# Substitutions in a minibinder against a DUF1905 domain protein

The target was a DUF1905 domain-containing protein from Actinomycetota, possibly a single domain of it: MDIVFDAELWVWDARRADTWTFVSLPADASDEISDLTEGSRPGFGSVRVRVRVGATTWTTSVFPDKARGCYVLPVKRAVREAEGLHPGDTTAVTLEVLTRPA

The starting binder was a helical miniprotein of 77 residues: QPIADMSEAELKRESERQLRRFERAVGAARLARIKRRVKEKGIEAAQSEIFDLGAERGFSLDQILLISHALVEEAAQ

Folding the sequences together gives this model.
Amino acid sequence: MDIVFDAELWVWDARRADTWTFVSLPADASDEISDLTEGSRPGFGSVRVRVRVGATTWTTSVFPDKARGCYVLPVKRAVREAEGLHPGDTTAVTLEVLTRPA
Amino acid sequence: QPIADMSEAELKRESERQLRRFERAVGAARLARIKRRVKEKGIEAAQSEIFDLGAERGFSLDQILLISHALVEEAAQ
């Protein structure tokens, strides 16, 4: 099951210490993730995913972000450089939830 | 308490606490390799490993961000 959405890249910089870049999953995508993990503690744990952005596919996790009320997805520098993406850009994201990450 | 609202003292204490928990979860050898990579190549070079291990070991987003803060601070020493 693929979860598809557009999302804007943003930088977490609460303490000026770092340039962690994320996208936020929209409410409907976040709800799909929550529904797929209903048998676990909803909203408390990360969910392992395979992600595609442009031509790049990688595995990572989406994390619940209580302050934002949604899941967030870290977008590592290697992906951003490969796809020419910068904070403030919008990109299409395709997620596949992985049931048992190794 | 949101990380943005922590005092400098609270941030130091909590980030070091989370780094100690991370070390217990991943082992001293693994953490030493992560620290070396951060010092040599910066925190973003270790981002995938920190997030992946943190997720595997049940760390929250805020805990992972605090771990990352401690790693950046230590590399700056």

The site lay largely on the target's strands, where Trp12, Trp20, Phe22, Phe63 and Pro74 offered a nonpolar surface. Charged target residues accompanied them, including Arg15, Arg16, Asp18, Arg48, Asp65, Lys76, Arg77 and Arg80. The binder met this site with helices 3 and 4, while its N-terminal region reached the target's Arg15 loop.

All structures and outcomes here are predictions, with no measured affinities behind them. Each mutant was made from, and compared with, the best design so far, called the incumbent.

## S68G

The binder was altered by S68G, and its predicted grip on the target tightened. In helix 4, Ser68 had rested against target Trp20, whereas glycine only grazed that ring and target Asp18. The neighbouring binder residue, His69, now met Asp18 and hydrogen-bonded to it, while binder Ile3 lost its packing against target Arg15.

Glycine usually destabilizes a helix, but removing the side chain may have let this one settle more comfortably on the target. S68G was carried forward.

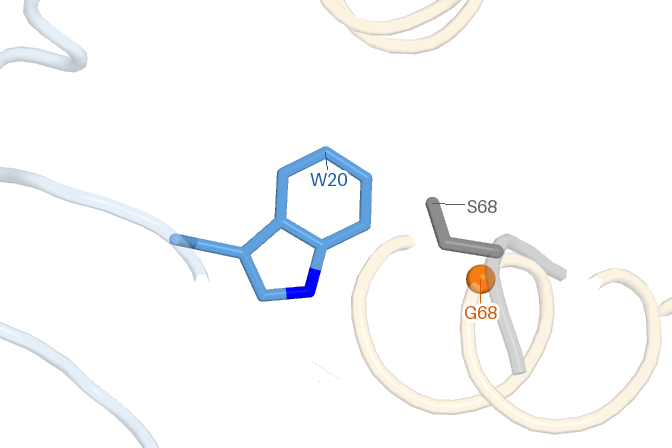
S68G beside target Trp20, with the old side chain in gray, the new residue in orange and the target in blue. Dashes in these pictures mark polar contacts in a single prediction; the text follows the consensus of the predictions, so the two can differ.

## L61E

The change was L61E, and the modelled hold on the target became far looser. Leu61 of helix 4 had nestled among target Phe22, Phe63, Asp65 and Val72. Glutamate kept only Phe63 and Asp65, placing its negative charge near that of the aspartate. The binder shifted, gaining some contacts but losing those from its Met6 and Leu11 to target Arg15 and from its Ala55 to Phe63.

Lost nonpolar contact and charge repulsion probably both contributed. Leu61 stayed.

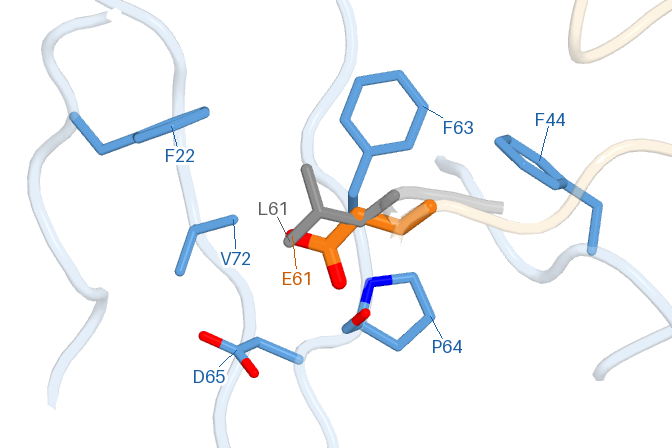
L61E with target Phe22, Phe44, Phe63, Pro64, Asp65 and Val72.

## L11D

On this prediction, L11D made binding weaker. Leu11 in helix 1 had lain against target Arg15, but aspartate found no lasting partner. Binder Met6 also lost its backbone hydrogen bond to Arg15, and binder Glu8 its salt bridge, although helix 3 gained contacts elsewhere.

An acid placed near an arginine does not necessarily pair with it. Leucine may have held the long Arg15 side chain in position for its other partners, and it was retained.

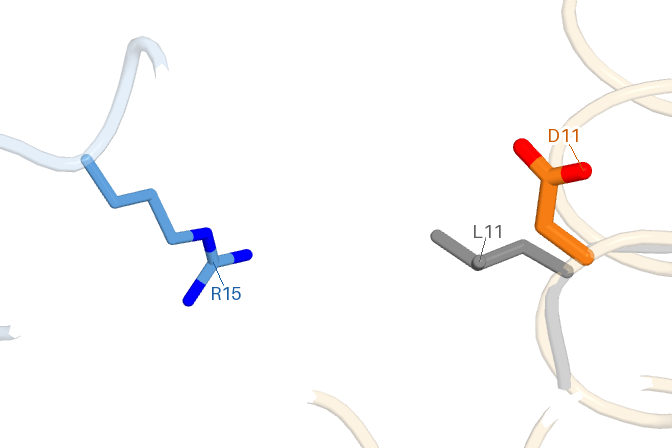
L11D with target Arg15.

## S48G

Following S48G, the complex showed essentially unchanged predicted binding. Ser48 in helix 3 only brushed target Lys76, as did glycine. Binder Gln47 gained a hydrogen bond to the backbone of target Thr21, and binder Ile50 reached target Trp20, without a net benefit. The incumbent kept its serine.

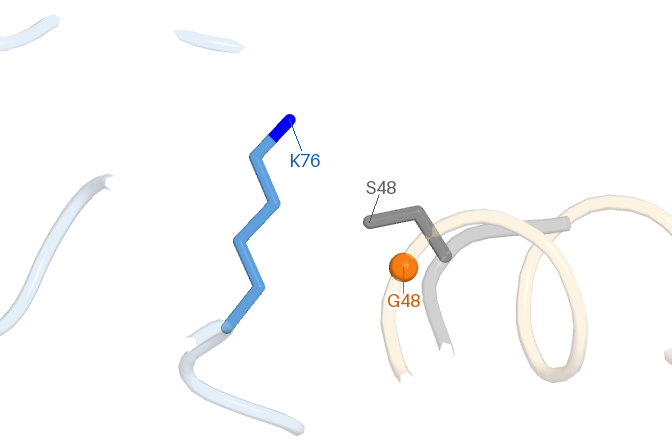
S48G with target Lys76.

## D52L

With D52L in place, the binder was predicted to underperform the incumbent. Asp52 in helix 3 had formed a salt bridge with target Arg48 in the starting design, though in the incumbent it merely skimmed target Thr60. Leucine made only glancing contact with Arg48, and binder His69 lost its packing against target Asp18.

These polar surroundings plausibly suited an acid better than a hydrocarbon, but such faint contacts left the cause uncertain. Asp52 stayed.

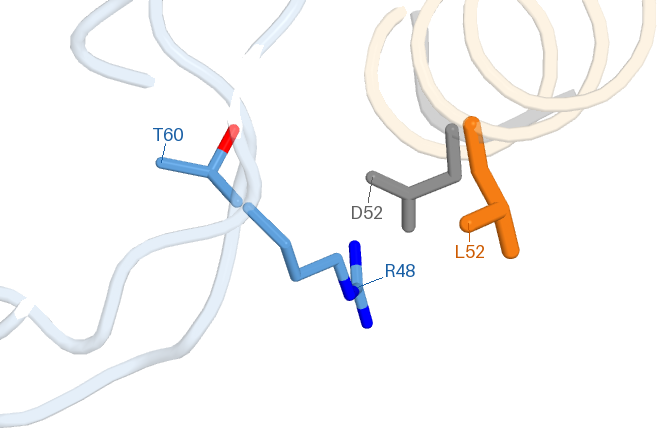
D52L with target Arg48 and Thr60.

## R21E

The binder was altered by R21E, and its computed grip stayed about as it was. Neither arginine nor glutamate at this helix 1 position made persistent contact with the target, which probably explains why even a charge reversal mattered so little. The substitution was not kept.

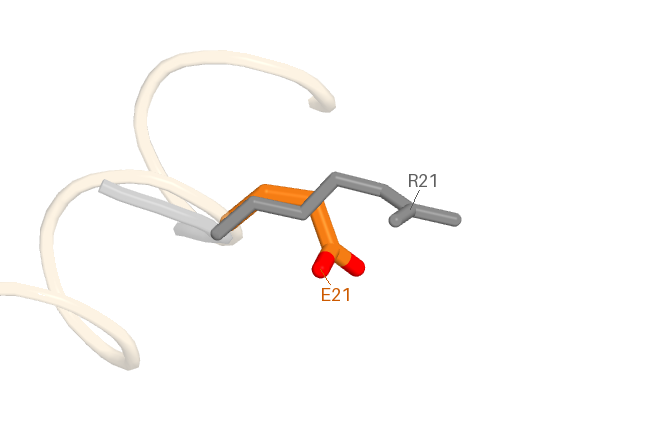
R21E, with no target residue near enough to be drawn.

## F59I

The change was F59I, and the predicted hold was neither tighter nor looser. Phe59, in the loop between helices 3 and 4, only grazed target Phe63, and isoleucine did the same. An aromatic ring seemed unnecessary at this fringe of the interface. The incumbent stood.

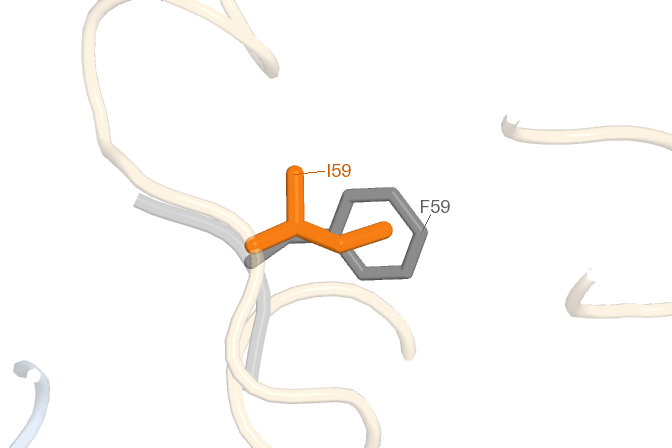
F59I, with no target residue within drawing range.

## A55E

On this prediction, A55E weakened binding. Ala55 in helix 3 had sat against target Phe63. Glutamate preserved that contact, while binder His69 lost its packing against target Asp18.

A carboxylate pays a price for shedding water, and a phenyl ring offers little in return, so the small nonpolar alanine was probably the better match. It was retained.

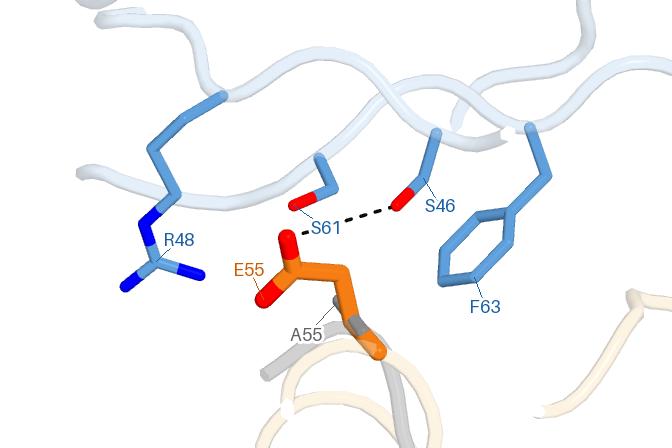
A55E with target Ser46, Arg48, Ser61 and Phe63.

## S48E

Following S48E, the modelled complex bound about as well as before. Where the helix 3 serine had hardly reached target Lys76, glutamate lay against it and formed a salt bridge.

Surface ion pairs often gain little, because both partners give up water and freedom of movement. That may have happened here, since serine, glycine and glutamate all fared alike. Ser48 remained.

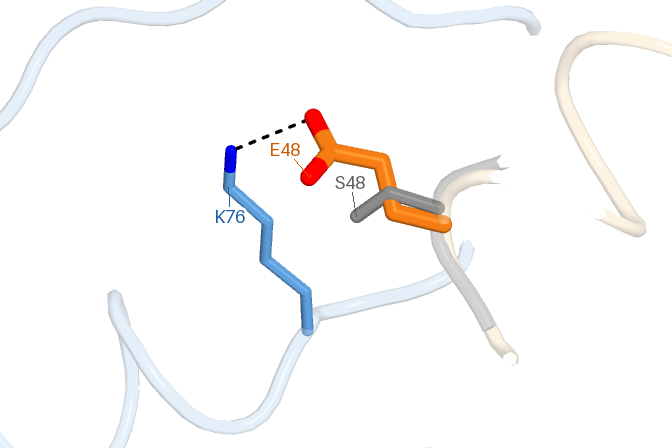
S48E with target Lys76.

## M6F

With M6F in place, the binder matched the incumbent in predicted binding. Met6, in the N-terminal loop, had a backbone hydrogen bond to target Arg15, and phenylalanine preserved it. A contact made through the main chain can survive a change of side chain, and the ring added no other. Met6 was kept.

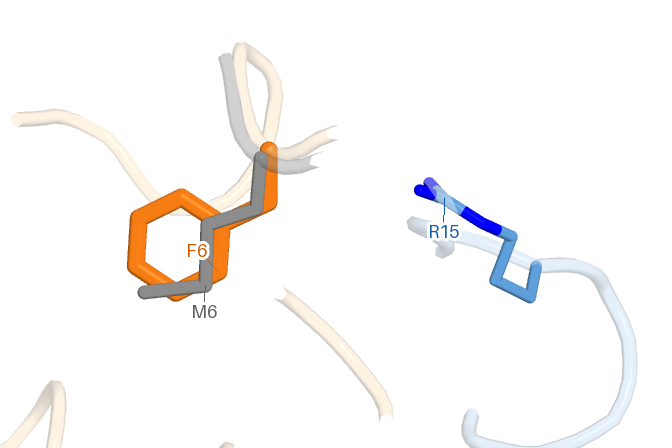
M6F with target Arg15.

## E44D

The binder was altered by E44D, which tightened its predicted grip. Glu44 in helix 3 had formed salt bridges with target Arg77 and Arg80. Aspartate, shorter by one methylene, still leaned on Arg77 but paired only with Arg80. Next door, binder Ile43 gained contact with target Asp18 and Thr19 and a backbone hydrogen bond to target Trp20, while binder His69 let go of Asp18.

The shorter acid may have seated this end of the helix better, even at the cost of a salt bridge. E44D joined S68G in the incumbent.

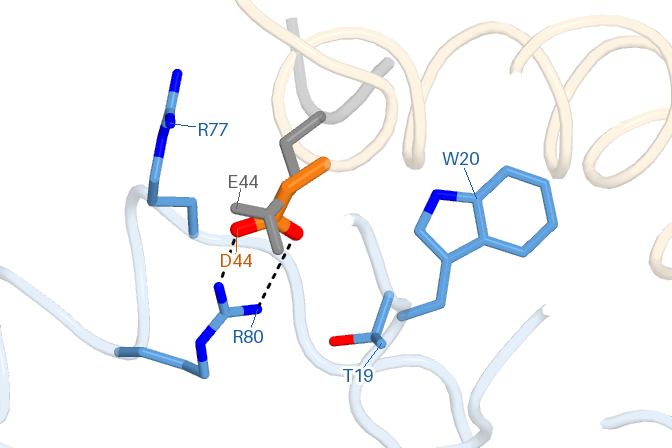
E44D with target Thr19, Trp20, Arg77 and Arg80.

## L61F

The change was L61F, and the computed hold on the target became tighter. From helix 4, phenylalanine touched the same target residues as leucine had: Phe22, Phe63, Asp65 and Val72. The gain came even though binder Asp62 now lay near the similarly charged Asp65.

A larger, flat side chain probably filled this partly aromatic patch more fully. Together with L61E, this suggested a preference for nonpolar bulk at position 61. L61F was carried forward.

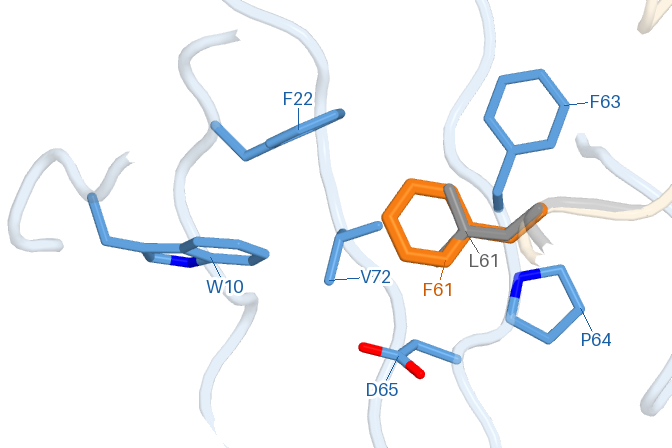
L61F with target Trp10, Phe22, Phe63, Pro64, Asp65 and Val72.

## K41R

On this prediction, K41R made no real difference to binding. Lys41 in helix 2 had only skirted target Arg77, and arginine placed its own positive charge close to that residue. The binder's charge was conserved, and any added repulsion appeared small. Lys41 stayed.

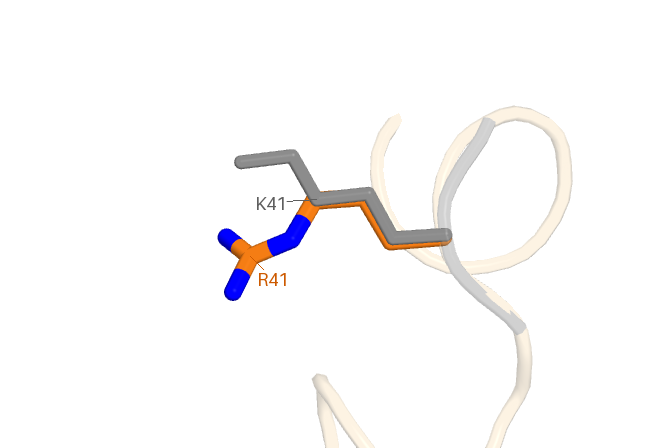
K41R, shown without target residues because none was close enough to draw.

## P2L

Following P2L, the complex showed no clear change in computed binding. Pro2, in the N-terminal loop, had no stable partner on the target. Leucine reached target Ala67, while binder Glu73 lost its packing against target Arg16. The two changes may have offset each other, or both may have been minor. The substitution was not adopted.

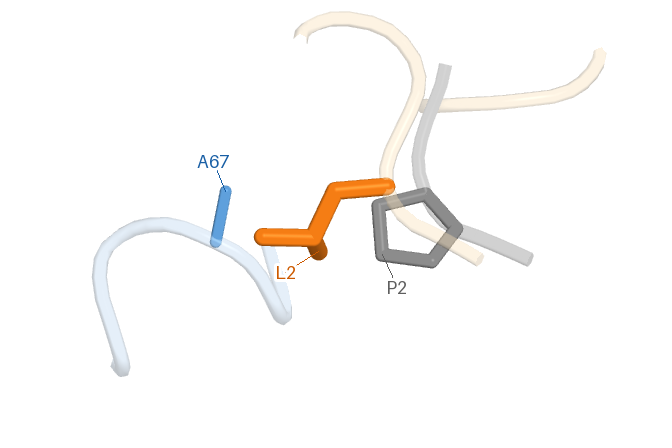
P2L with target Ala67.

## E73S

With E73S in place, the binder was predicted to match the incumbent. Glu73 in helix 4 had lain along target Arg16 and formed a salt bridge with it, and serine gave up both interactions. As at position 48, an ion pair seemed to contribute little. The incumbent kept Glu73.

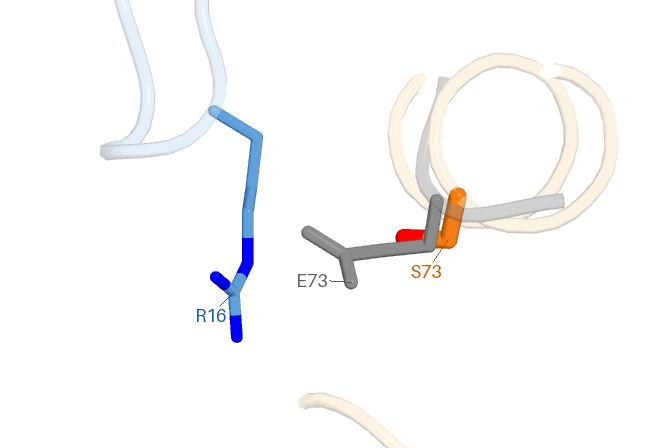
E73S with target Arg16.

## D44E

The binder was altered by D44E, and its modelled grip loosened. The restored glutamate in helix 3 rested on target Arg77 and paired with target Arg80, just as aspartate had. Binder Ser48 lost its packing against target Lys76, while binder Leu65 gained contact with target Phe22.

This reversal supported the preference for the shorter acid, now with Phe61 present, although the contacts did not clearly explain it. Asp44 was retained.

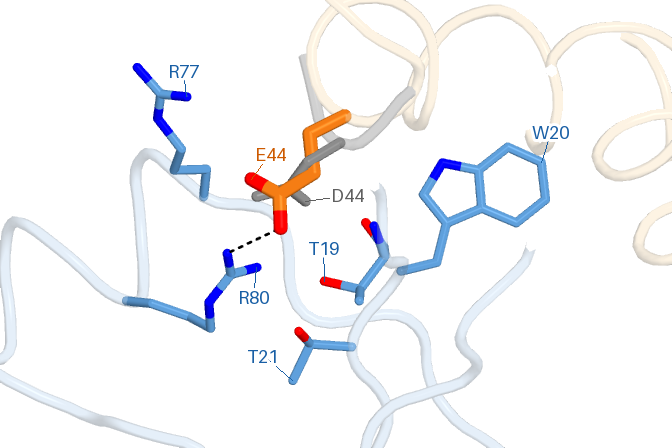
D44E with target Thr19, Trp20, Thr21, Arg77 and Arg80.

## S60T

The change was S60T, and the expected hold on the target was much the same. Ser60, in the loop before helix 4, lightly touched target Phe44 and Phe63, whereas threonine made no consistent contact. Those marginal touches appeared dispensable, and the incumbent was unchanged.

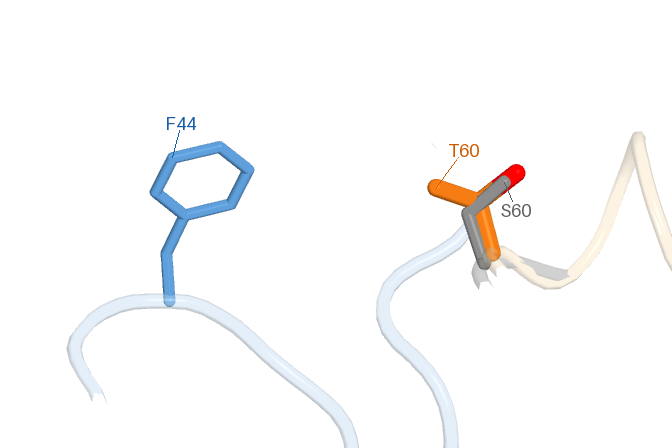
S60T with target Phe44.

## The resulting design

The best design overall was E44D+L61F+S68G. It was predicted to bind far better than the starting binder, and its interface was modelled with confidence.

Its sequence was: QPIADMSEAELKRESERQLRRFERAVGAARLARIKRRVKEKGIDAAQSEIFDLGAERGFSFDQILLIGHALVEEAAQ

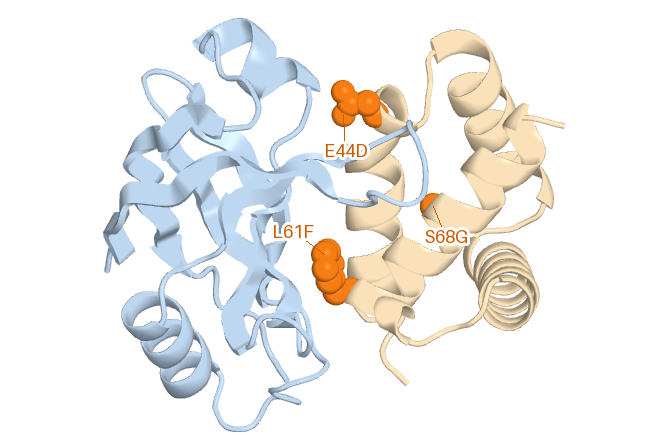
The whole final complex, with the target in pale blue, the binder in pale orange and the side chains that differ from the start as orange spheres.

## What this target wants from a binder

The predictions favored a nonpolar face on helices 3 and 4, laid across the target's aromatic residues. Binder Phe51 spanned target Trp20, Phe22, Phe63 and Pro74, and binder Ile43, Gln47, Ile50, Ile64 and Leu65 also gathered around Trp20, though none of these positions was varied. Among the residues tried, the models preferred a large aromatic at 61, a small nonpolar alanine at 55 and glycine over serine at 68.

Around that core, they favored a short acid at binder position 44, facing target Arg77 and Arg80, and aspartate over leucine at 52. Leucine was preferred at 11, against target Arg15, which also engaged binder Glu8 through a salt bridge and binder Ile3 and Met6 through backbone hydrogen bonds.

The predictions argued against acids at the binder's nonpolar contacts 11, 55 and above all 61, next to target Asp65. Adding a salt bridge at 48 or removing one at 73 made little difference, as did the substitutions tried at 2, 6, 21, 41, 59 and 60.